Designing a minibinder against nucleoside-diphosphate kinase

A binder at this site faces a mixed surface: it must cover leucine and tyrosine side chains while accommodating the glutamates, lysines and arginines among them, whose charges are costly to remove from water. The target is a nucleoside-diphosphate kinase from the Terrabacteria group, possibly one domain of it.

Target sequence: MIEQCYVMVKPGFTKPEVIQKTINTIISKDFKLVDSSYIYYDEECARLHYIEKEVRPYFCELVKYLTSGPAFGMIFEGEDAVPAIRSIVEDLRHDLKVECNLQTDVMRNVLHCSSKTKVGNKMLELDTQREIALFYYLKEKTERL

Starting binder: FRLQLRSLERLRKLVRREIKKNDSPSLRKALNILNNAKQELIDAIQEDDDDDDDDDDDDDDDI

Predicted complex (target, then binder):
Amino acid sequence: MIEQCYVMVKPGFTKPEVIQKTINTIISKDFKLVDSSYIYYDEECARLHYIEKEVRPYFCELVKYLTSGPAFGMIFEGEDAVPAIRSIVEDLRHDLKVECNLQTDVMRNVLHCSSKTKVGNKMLELDTQREIALFYYLKEKTERL
Amino acid sequence: FRLQLRSLERLRKLVRREIKKNDSPSLRKALNILNNAKQELIDAIQEDDDDDDDDDDDDDDDI
């Protein structure tokens, strides 16, 4: 099933070599880059991005981090893109952490990738859809600067 | 699923307000995505009633 997936280079890691390695790795697995841009999450949009984590004790830290600087959002498209790209991102995150001499930090772990949501017996792309809509909303605001 | 519906409605409001200021293809894509997501979630909830409410996110799968 052809679908879209949102991948984001998190604030603090948005230098060109990280972005290019991310794009090249995912494209090499036959996914198409549909759109990409630097974007700036404001507090409200960061809360919306992480709405499922709102009840977690670390939620305020997540919002503070996501709003701390520019992120780089990317939309990819292809067959079973969400599960496939999540696996690619997991491998890529490991390589990038080694290259950047990072510790195992779950929040500052370089990349974000959208996931699917179970509703009853169905798996919906609710998180992906919300995250892509946020990307287009924020991209438009950034382009107006 | 109440939080998720509420978040889609809030984001849809933000997008519609921005379209009134400066309509654009990107904002129209966002609005269309949000309308579809909301309808898909409503349909999935109605189809299964017994719910299983969605308190299964003890997984911290992605931050």

The binder has 63 residues, forming two helices and an aspartate-rich tail. All structures and binding changes here are computed rather than measured. Each variant is made from the best design so far and compared with it. Mutations always refer to the binder and are carried forward only where stated.

Identify the impact of Asp60Glu on binding strength.

Result: Predicted binding is essentially unaffected. This tail residue gives up a salt bridge to target Arg56 and only grazes target Val106, suggesting that the bridge is dispensable.

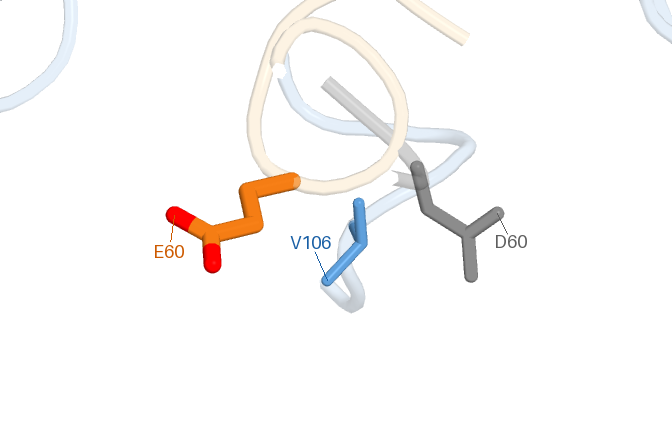
Asp60Glu near target Val106, with the old binder overlaid on the new pose, the old side chain gray, the new orange and the target blue. These views use one predicted model apiece and draw its polar contacts as dashes; the description keeps to bonds found in a majority of the models.

Is the Leu34Phe, Ile45Arg, Asp60Leu, Asp62Ser variant an upgrade or a downgrade?

Result: A large predicted downgrade. Beforehand, second-helix Leu34 rests on target Ala133, Ile45 skims target Val119, and the tail aspartates pair with target Arg56 and Arg86. The variant cannot be placed reliably, so contacts cannot identify the cause.

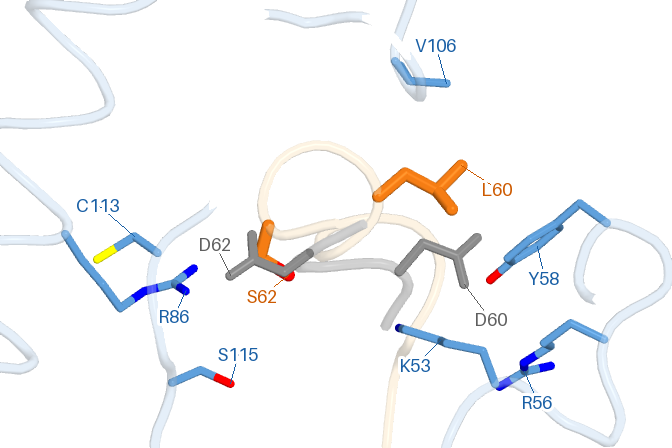
Asp62Ser and Asp60Leu, with target Lys53, Arg56 and Arg86.

Is binding preserved with Ala44Val and Ile63Val?

Result: Yes, essentially preserved in the prediction. In the second helix, Val44 keeps target Val119 and adds Leu124. Terminal Val63 leaves the target pocket around Tyr50 and Leu62, losing its backbone hydrogen bonds. Either the effects offset or that anchorage matters little.

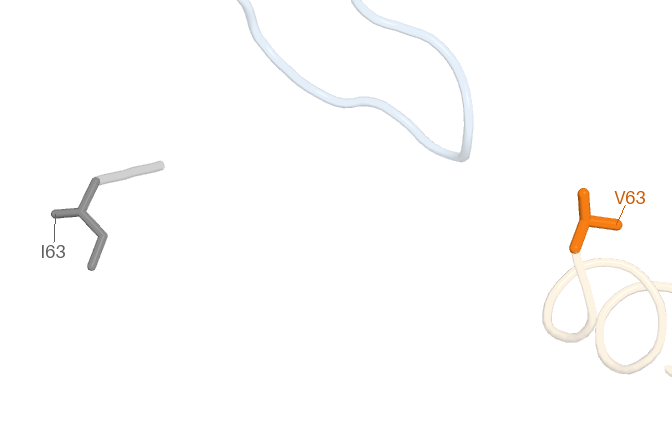
Ile63Val, with the old binder overlaid on the new pose.

How do Ser24Thr, Ala37Leu, Ile45Asn and Asp58Ser affect binding strength?

Result: Predicted binding strength decreases. Thr24, between the helices, keeps its hydrogen bond to target Glu140, while Asn45 and Ser58 have no lasting partners. Second-helix Leu37 adds target Leu126, but binder Glu40 loses its hydrogen bond to target Gln129, and binder Glu18 its bridge to target Arg144. Crowding at position 37 is one possible cause.

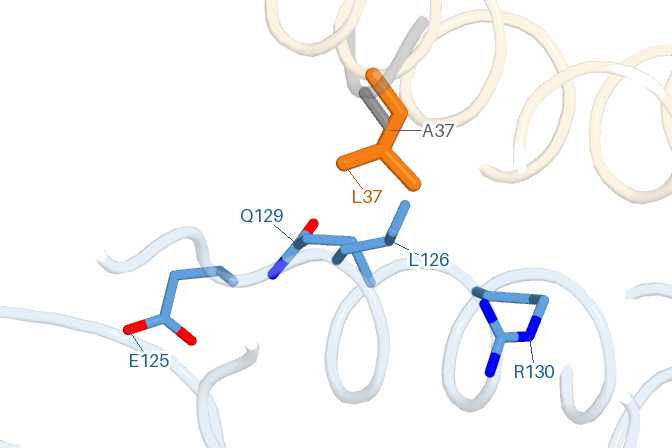
Ala37Leu, with target Leu126 and Gln129.

Is the Leu8Val, Leu11Met, Asn22Glu, Asp62Tyr variant an upgrade or a downgrade?

Result: Neither; a predicted sideways move. In the first helix, the shorter Val8 loses target Leu126 while Met11 gains target Arg130. Glu22 adds a backbone hydrogen bond to target Arg144, and Tyr62 trades the target Arg86 bridge for a backbone bond to target His112. Gains and losses may cancel.

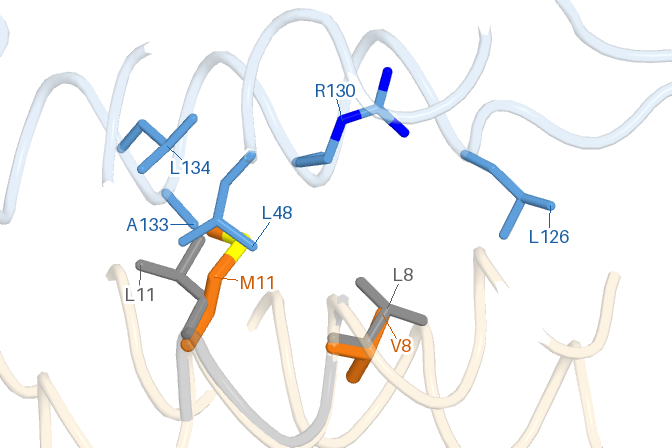
Leu11Met and Leu8Val, with target Leu48, Leu126, Arg130 and Leu134.

Is binding preserved with Asp52Ala and Asp59Gln?

Result: Yes, computed binding holds. Tail position 52 has no stable partner either way, and Gln59 turns a glancing contact with target Lys53 into a backbone hydrogen bond. Neither charge appears necessary.

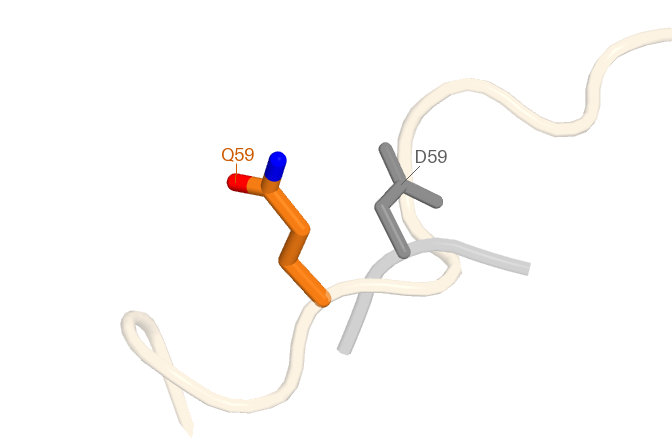
A close view of Asp59Gln.

Identify the impact of Arg10His and Leu14Arg.

Result: Modelled binding strength decreases. In the first helix, His10 replaces a salt bridge to target Glu44 with a hydrogen bond and loses target Leu48. Arg14 still lies against target Tyr137 and bridges to target Asp42 and Glu44, but approaches the target's positive Lys141. Repulsion, the cost of burying charge or the loss of Arg10 could outweigh the new bridges.

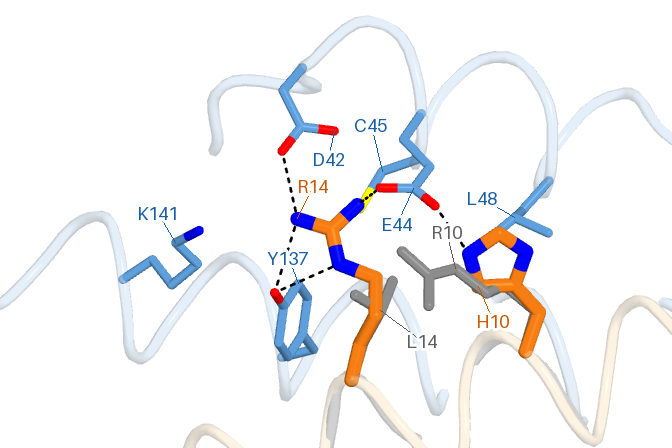
Leu14Arg and Arg10His, with target Asp42, Glu44, Tyr137 and Lys141.

Is the Leu11Ile, Ser26Asn, Asp48Gln, Asp58Thr variant an upgrade or a downgrade?

Result: A predicted upgrade, and all four mutations are carried forward. Ile11 exchanges target Ala133 for Arg130. Early in the second helix, Asn26 stays against target Tyr136 and adds hydrogen bonds to target Glu140 and Glu143, natural acceptors for an amide. Gln48 bonds to the backbone of target Gly120, Thr58 brushes target Arg56, and binder Glu18 gains a bridge to target Lys141. The polar contacts plausibly help, though no mutation is isolated.

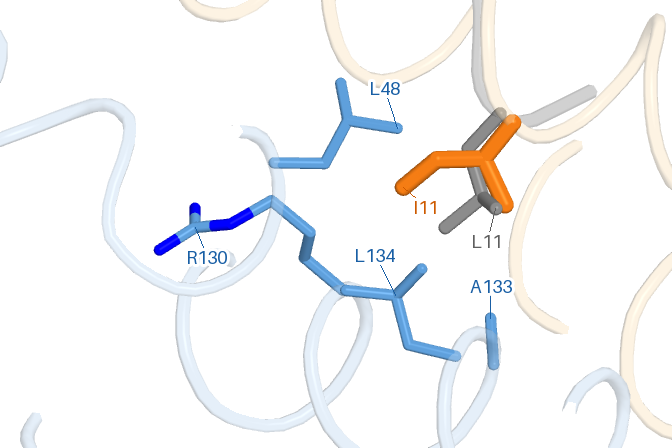
Leu11Ile, with target Leu48, Arg130, Ala133 and Leu134.

Is binding preserved with Asp60Pro and Asp61Ser?

Result: Yes, predicted binding is about level. Pro60 forfeits a salt bridge, by now to target Lys53, and position 61 remains peripheral. Again, a tail bridge seems expendable.

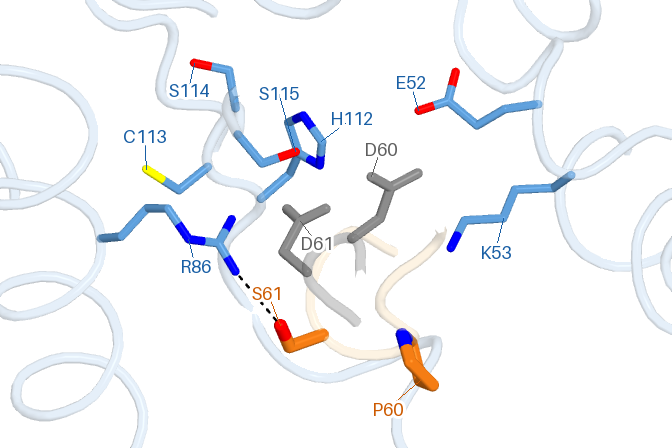
Asp61Ser and Asp60Pro, with target Lys53, Arg86 and Ser115.

Identify the impact of Leu34Ala.

Result: Predicted binding strength increases, and the mutation is kept. Alanine hardly reaches target Ala133, where leucine sat, but binder Ile33 now meets that residue. Binder Leu8 moves from target Leu126 to Arg130, and binder Ile11 loses target Leu48. Less bulk may let the helices settle more comfortably.

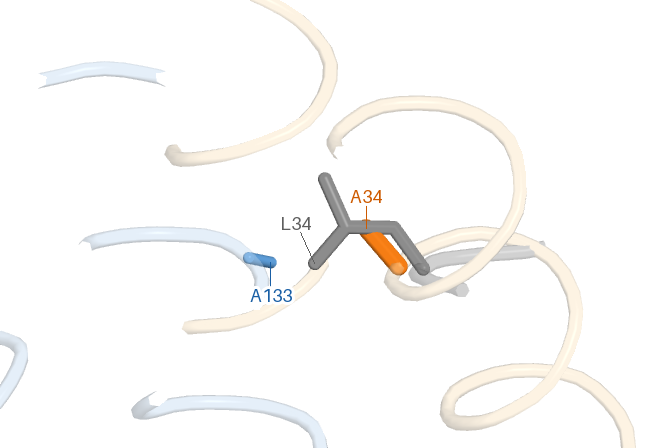
Leu34Ala, with target Ala133.

Is Ile63Phe an upgrade or a downgrade?

Result: Neither, as modelled. The terminal ring adds target Lys53, Val106 and Met107, but the backbone bond to target Lys10 disappears. Filling this pocket further brings no evident net benefit.

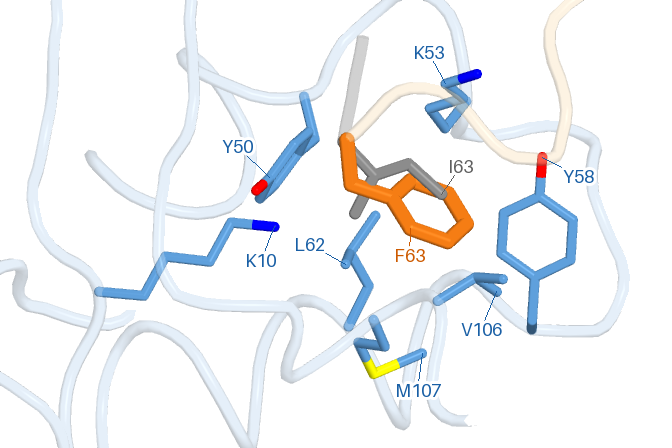
Ile63Phe, with target Lys10, Tyr50, Val106 and Met107.

Is binding preserved with Leu3Ser, Arg6Tyr, Asp55Tyr and Asp61Lys?

Result: Yes, expected binding is much the same. First-helix Tyr6 cannot keep arginine's salt bridge to target Glu54, while tail Tyr55 settles against target Thr117, perhaps compensating. Positions 3 and 61 stay marginal.

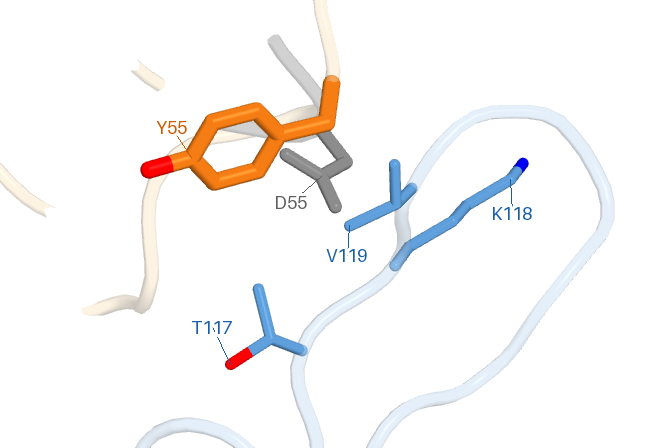
Asp55Tyr, with target Thr117, Lys118 and Val119.

How does Asp57Val affect binding strength?

Result: Computed binding is essentially unaffected. Valine removes a negative tail charge near target Glu52, but binder Asp62 then approaches that glutamate, switching its bridge from target Arg86 to Lys53. The repulsion may simply move.

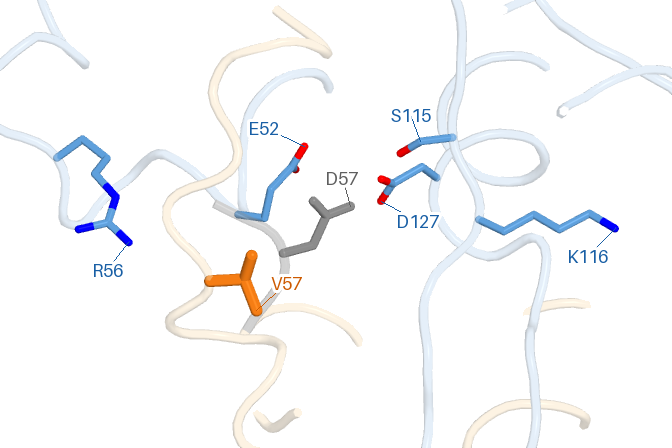
Asp57Val, with target Glu52 and Arg56.

Is Asp62Asn an upgrade or a downgrade?

Result: Neither, in the prediction. The neutral amide replaces the salt bridge to target Arg86 with a hydrogen bond, keeps target Ser115 and loses the backbone bond to target His112. Charge seems optional here.

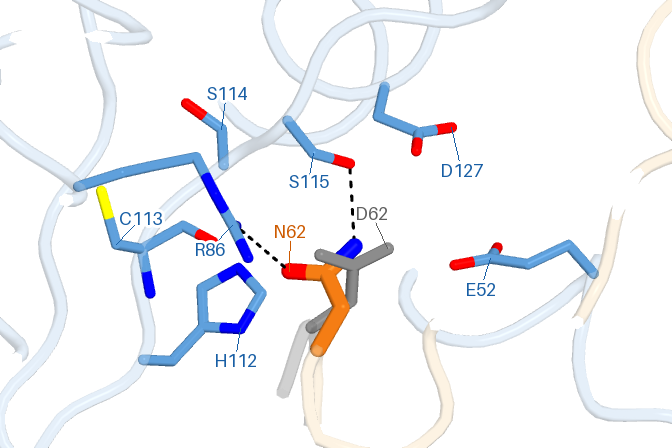
Asp62Asn, with target Arg86, His112 and Ser115.

Is binding preserved with Lys29Arg?

Result: Yes, modelled binding is essentially preserved. Both long, positive side chains lie against target Tyr136 from the second helix, apparently doing the same job.

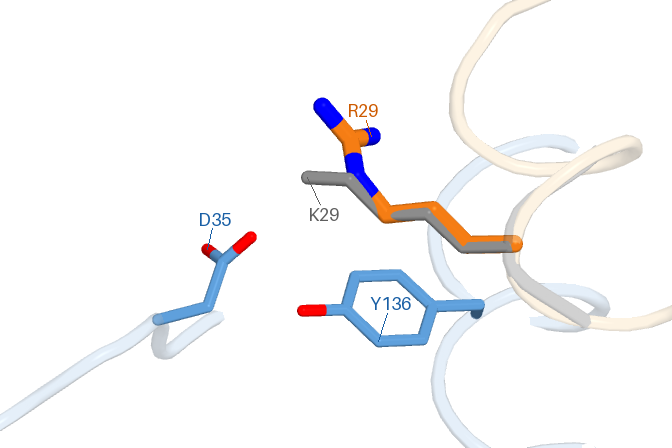
Lys29Arg, with target Asp35 and Tyr136.

Identify the impact of Leu27Phe and Ile63Thr.

Result: Predicted binding strength increases, and both are carried forward. Second-helix Phe27 retains target Tyr137 and Glu140 and extends to Lys141 and Arg144, whose long carbon chains can cradle a ring. Thr63 loses target Tyr58 but keeps its backbone bonds and adds a hydrogen bond to target Lys10. Either mutation, or both, could be responsible.

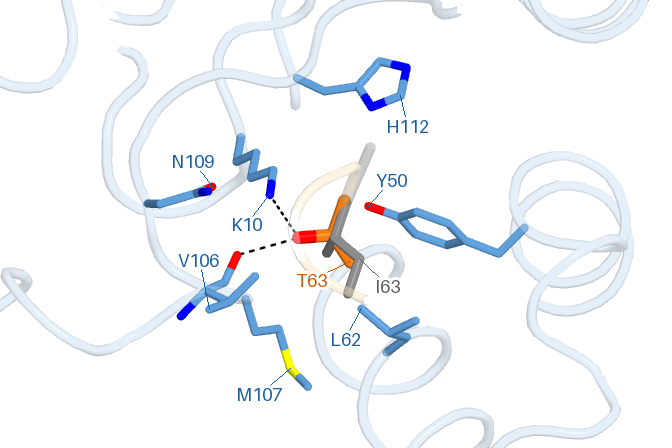
Ile63Thr, with target Lys10, Tyr50, Leu62 and His112.

Is the Glu18Leu, Phe27Tyr variant an upgrade or a downgrade?

Result: A large computed downgrade. First-helix Leu18 keeps target Tyr137 but cannot bridge to target Lys141, and Tyr27 loses target Lys141 and Arg144. A missing charge and a poorly accommodated hydroxyl may both loosen this patch, but their effects cannot be separated.

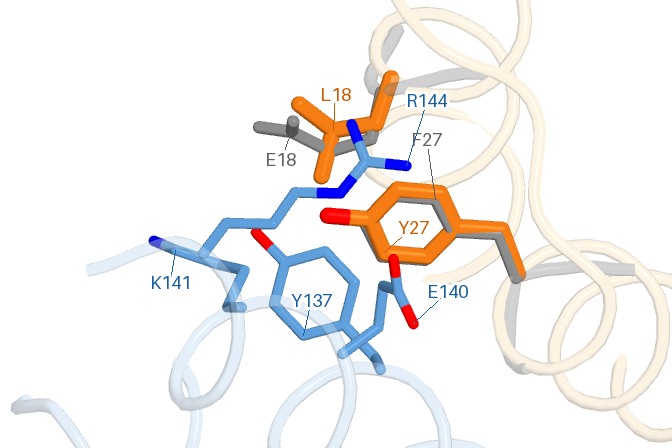
Phe27Tyr and Glu18Leu, with target Tyr137, Glu140, Lys141 and Arg144.

Is binding preserved with Ala37Tyr?

Result: No, predicted binding is reduced. Tyrosine meets target Gln129 as alanine does, gaining no partner, while binder Leu8 loses target Arg130. Together with the earlier leucine-containing variant, this suggests little room at position 37.

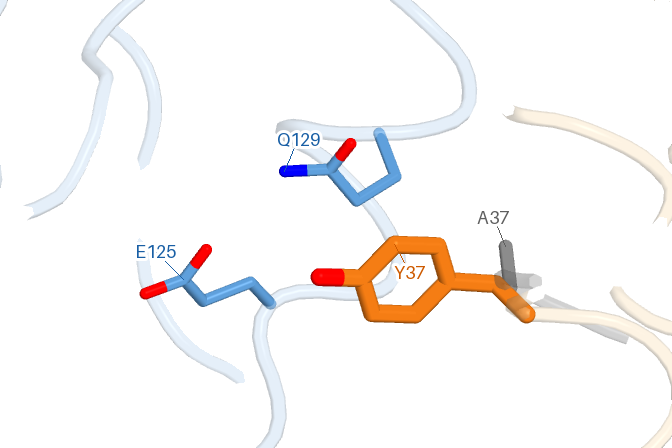
Ala37Tyr, with target Glu125 and Gln129.

Identify the impact of Phe1Thr, Val15Asn, Leu41Phe and Thr63Val.

Result: Predicted binding strength decreases sharply. Polar Thr1 and Asn15 lose hydrophobic contacts with target Val119 and Tyr137, respectively. Second-helix Phe41 leaves target Leu126 for Val55 and Val119, and Val63 lacks the hydroxyl that bonds to target Lys10. The binder shifts, and new bridges from its Lys21 to target Asp42 and Glu44 apparently fail to compensate. No single cause is isolated.

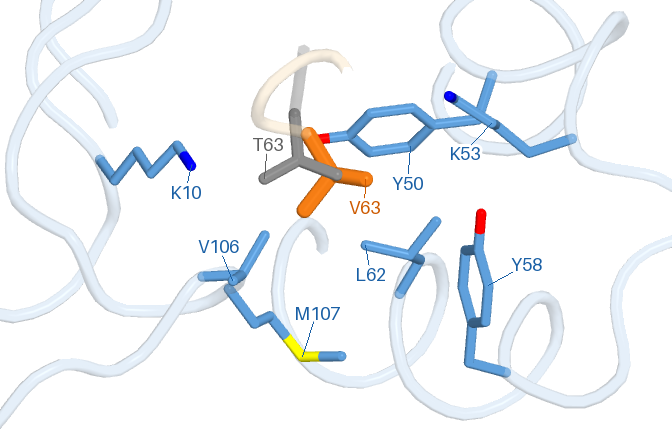
Thr63Val, with target Lys10, Tyr50, Leu62 and Met107.

The best design overall carries Leu11Ile, Ser26Asn, Leu27Phe, Leu34Ala, Asp48Gln, Asp58Thr and Ile63Thr. It is predicted to bind far better than the start, with a confidently modelled interface.

Final sequence: FRLQLRSLERIRKLVRREIKKNDSPNFRKALNIANNAKQELIDAIQEQDDDDDDDDDTDDDDT

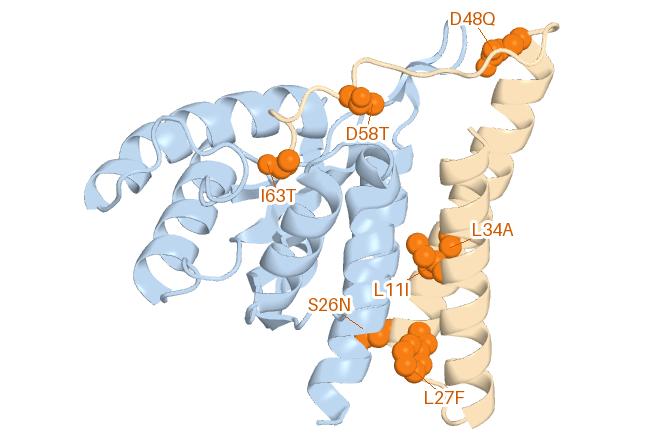
The final complex, with the target pale blue, the binder pale orange and the mutated side chains as orange spheres.

The predictions favor two helices fitted closely against the target helix running from Leu126 to Arg144. Nonpolar side chains at binder positions 8, 11, 14, 15, 30, 33 and 41 line that interface, and binder Phe1 covers target Val119. Alanine is favored at positions 34 and 37, the clearest lessons because single mutations support them.

With less certainty, the predictions favor binder Phe27 and Glu18 beside target Tyr137 and Lys141, binder Arg10 opposite target Glu44, and neutral hydrogen-bonding side chains at positions 26, 48 and 63. They disfavor bulk at 34 and 37, and combinations that put charged or polar residues at 1, 14 or 15 or give up the contacts with target Lys141. The tail tolerates many substitutions, so an extra contact there is by itself little reason to expect tighter binding.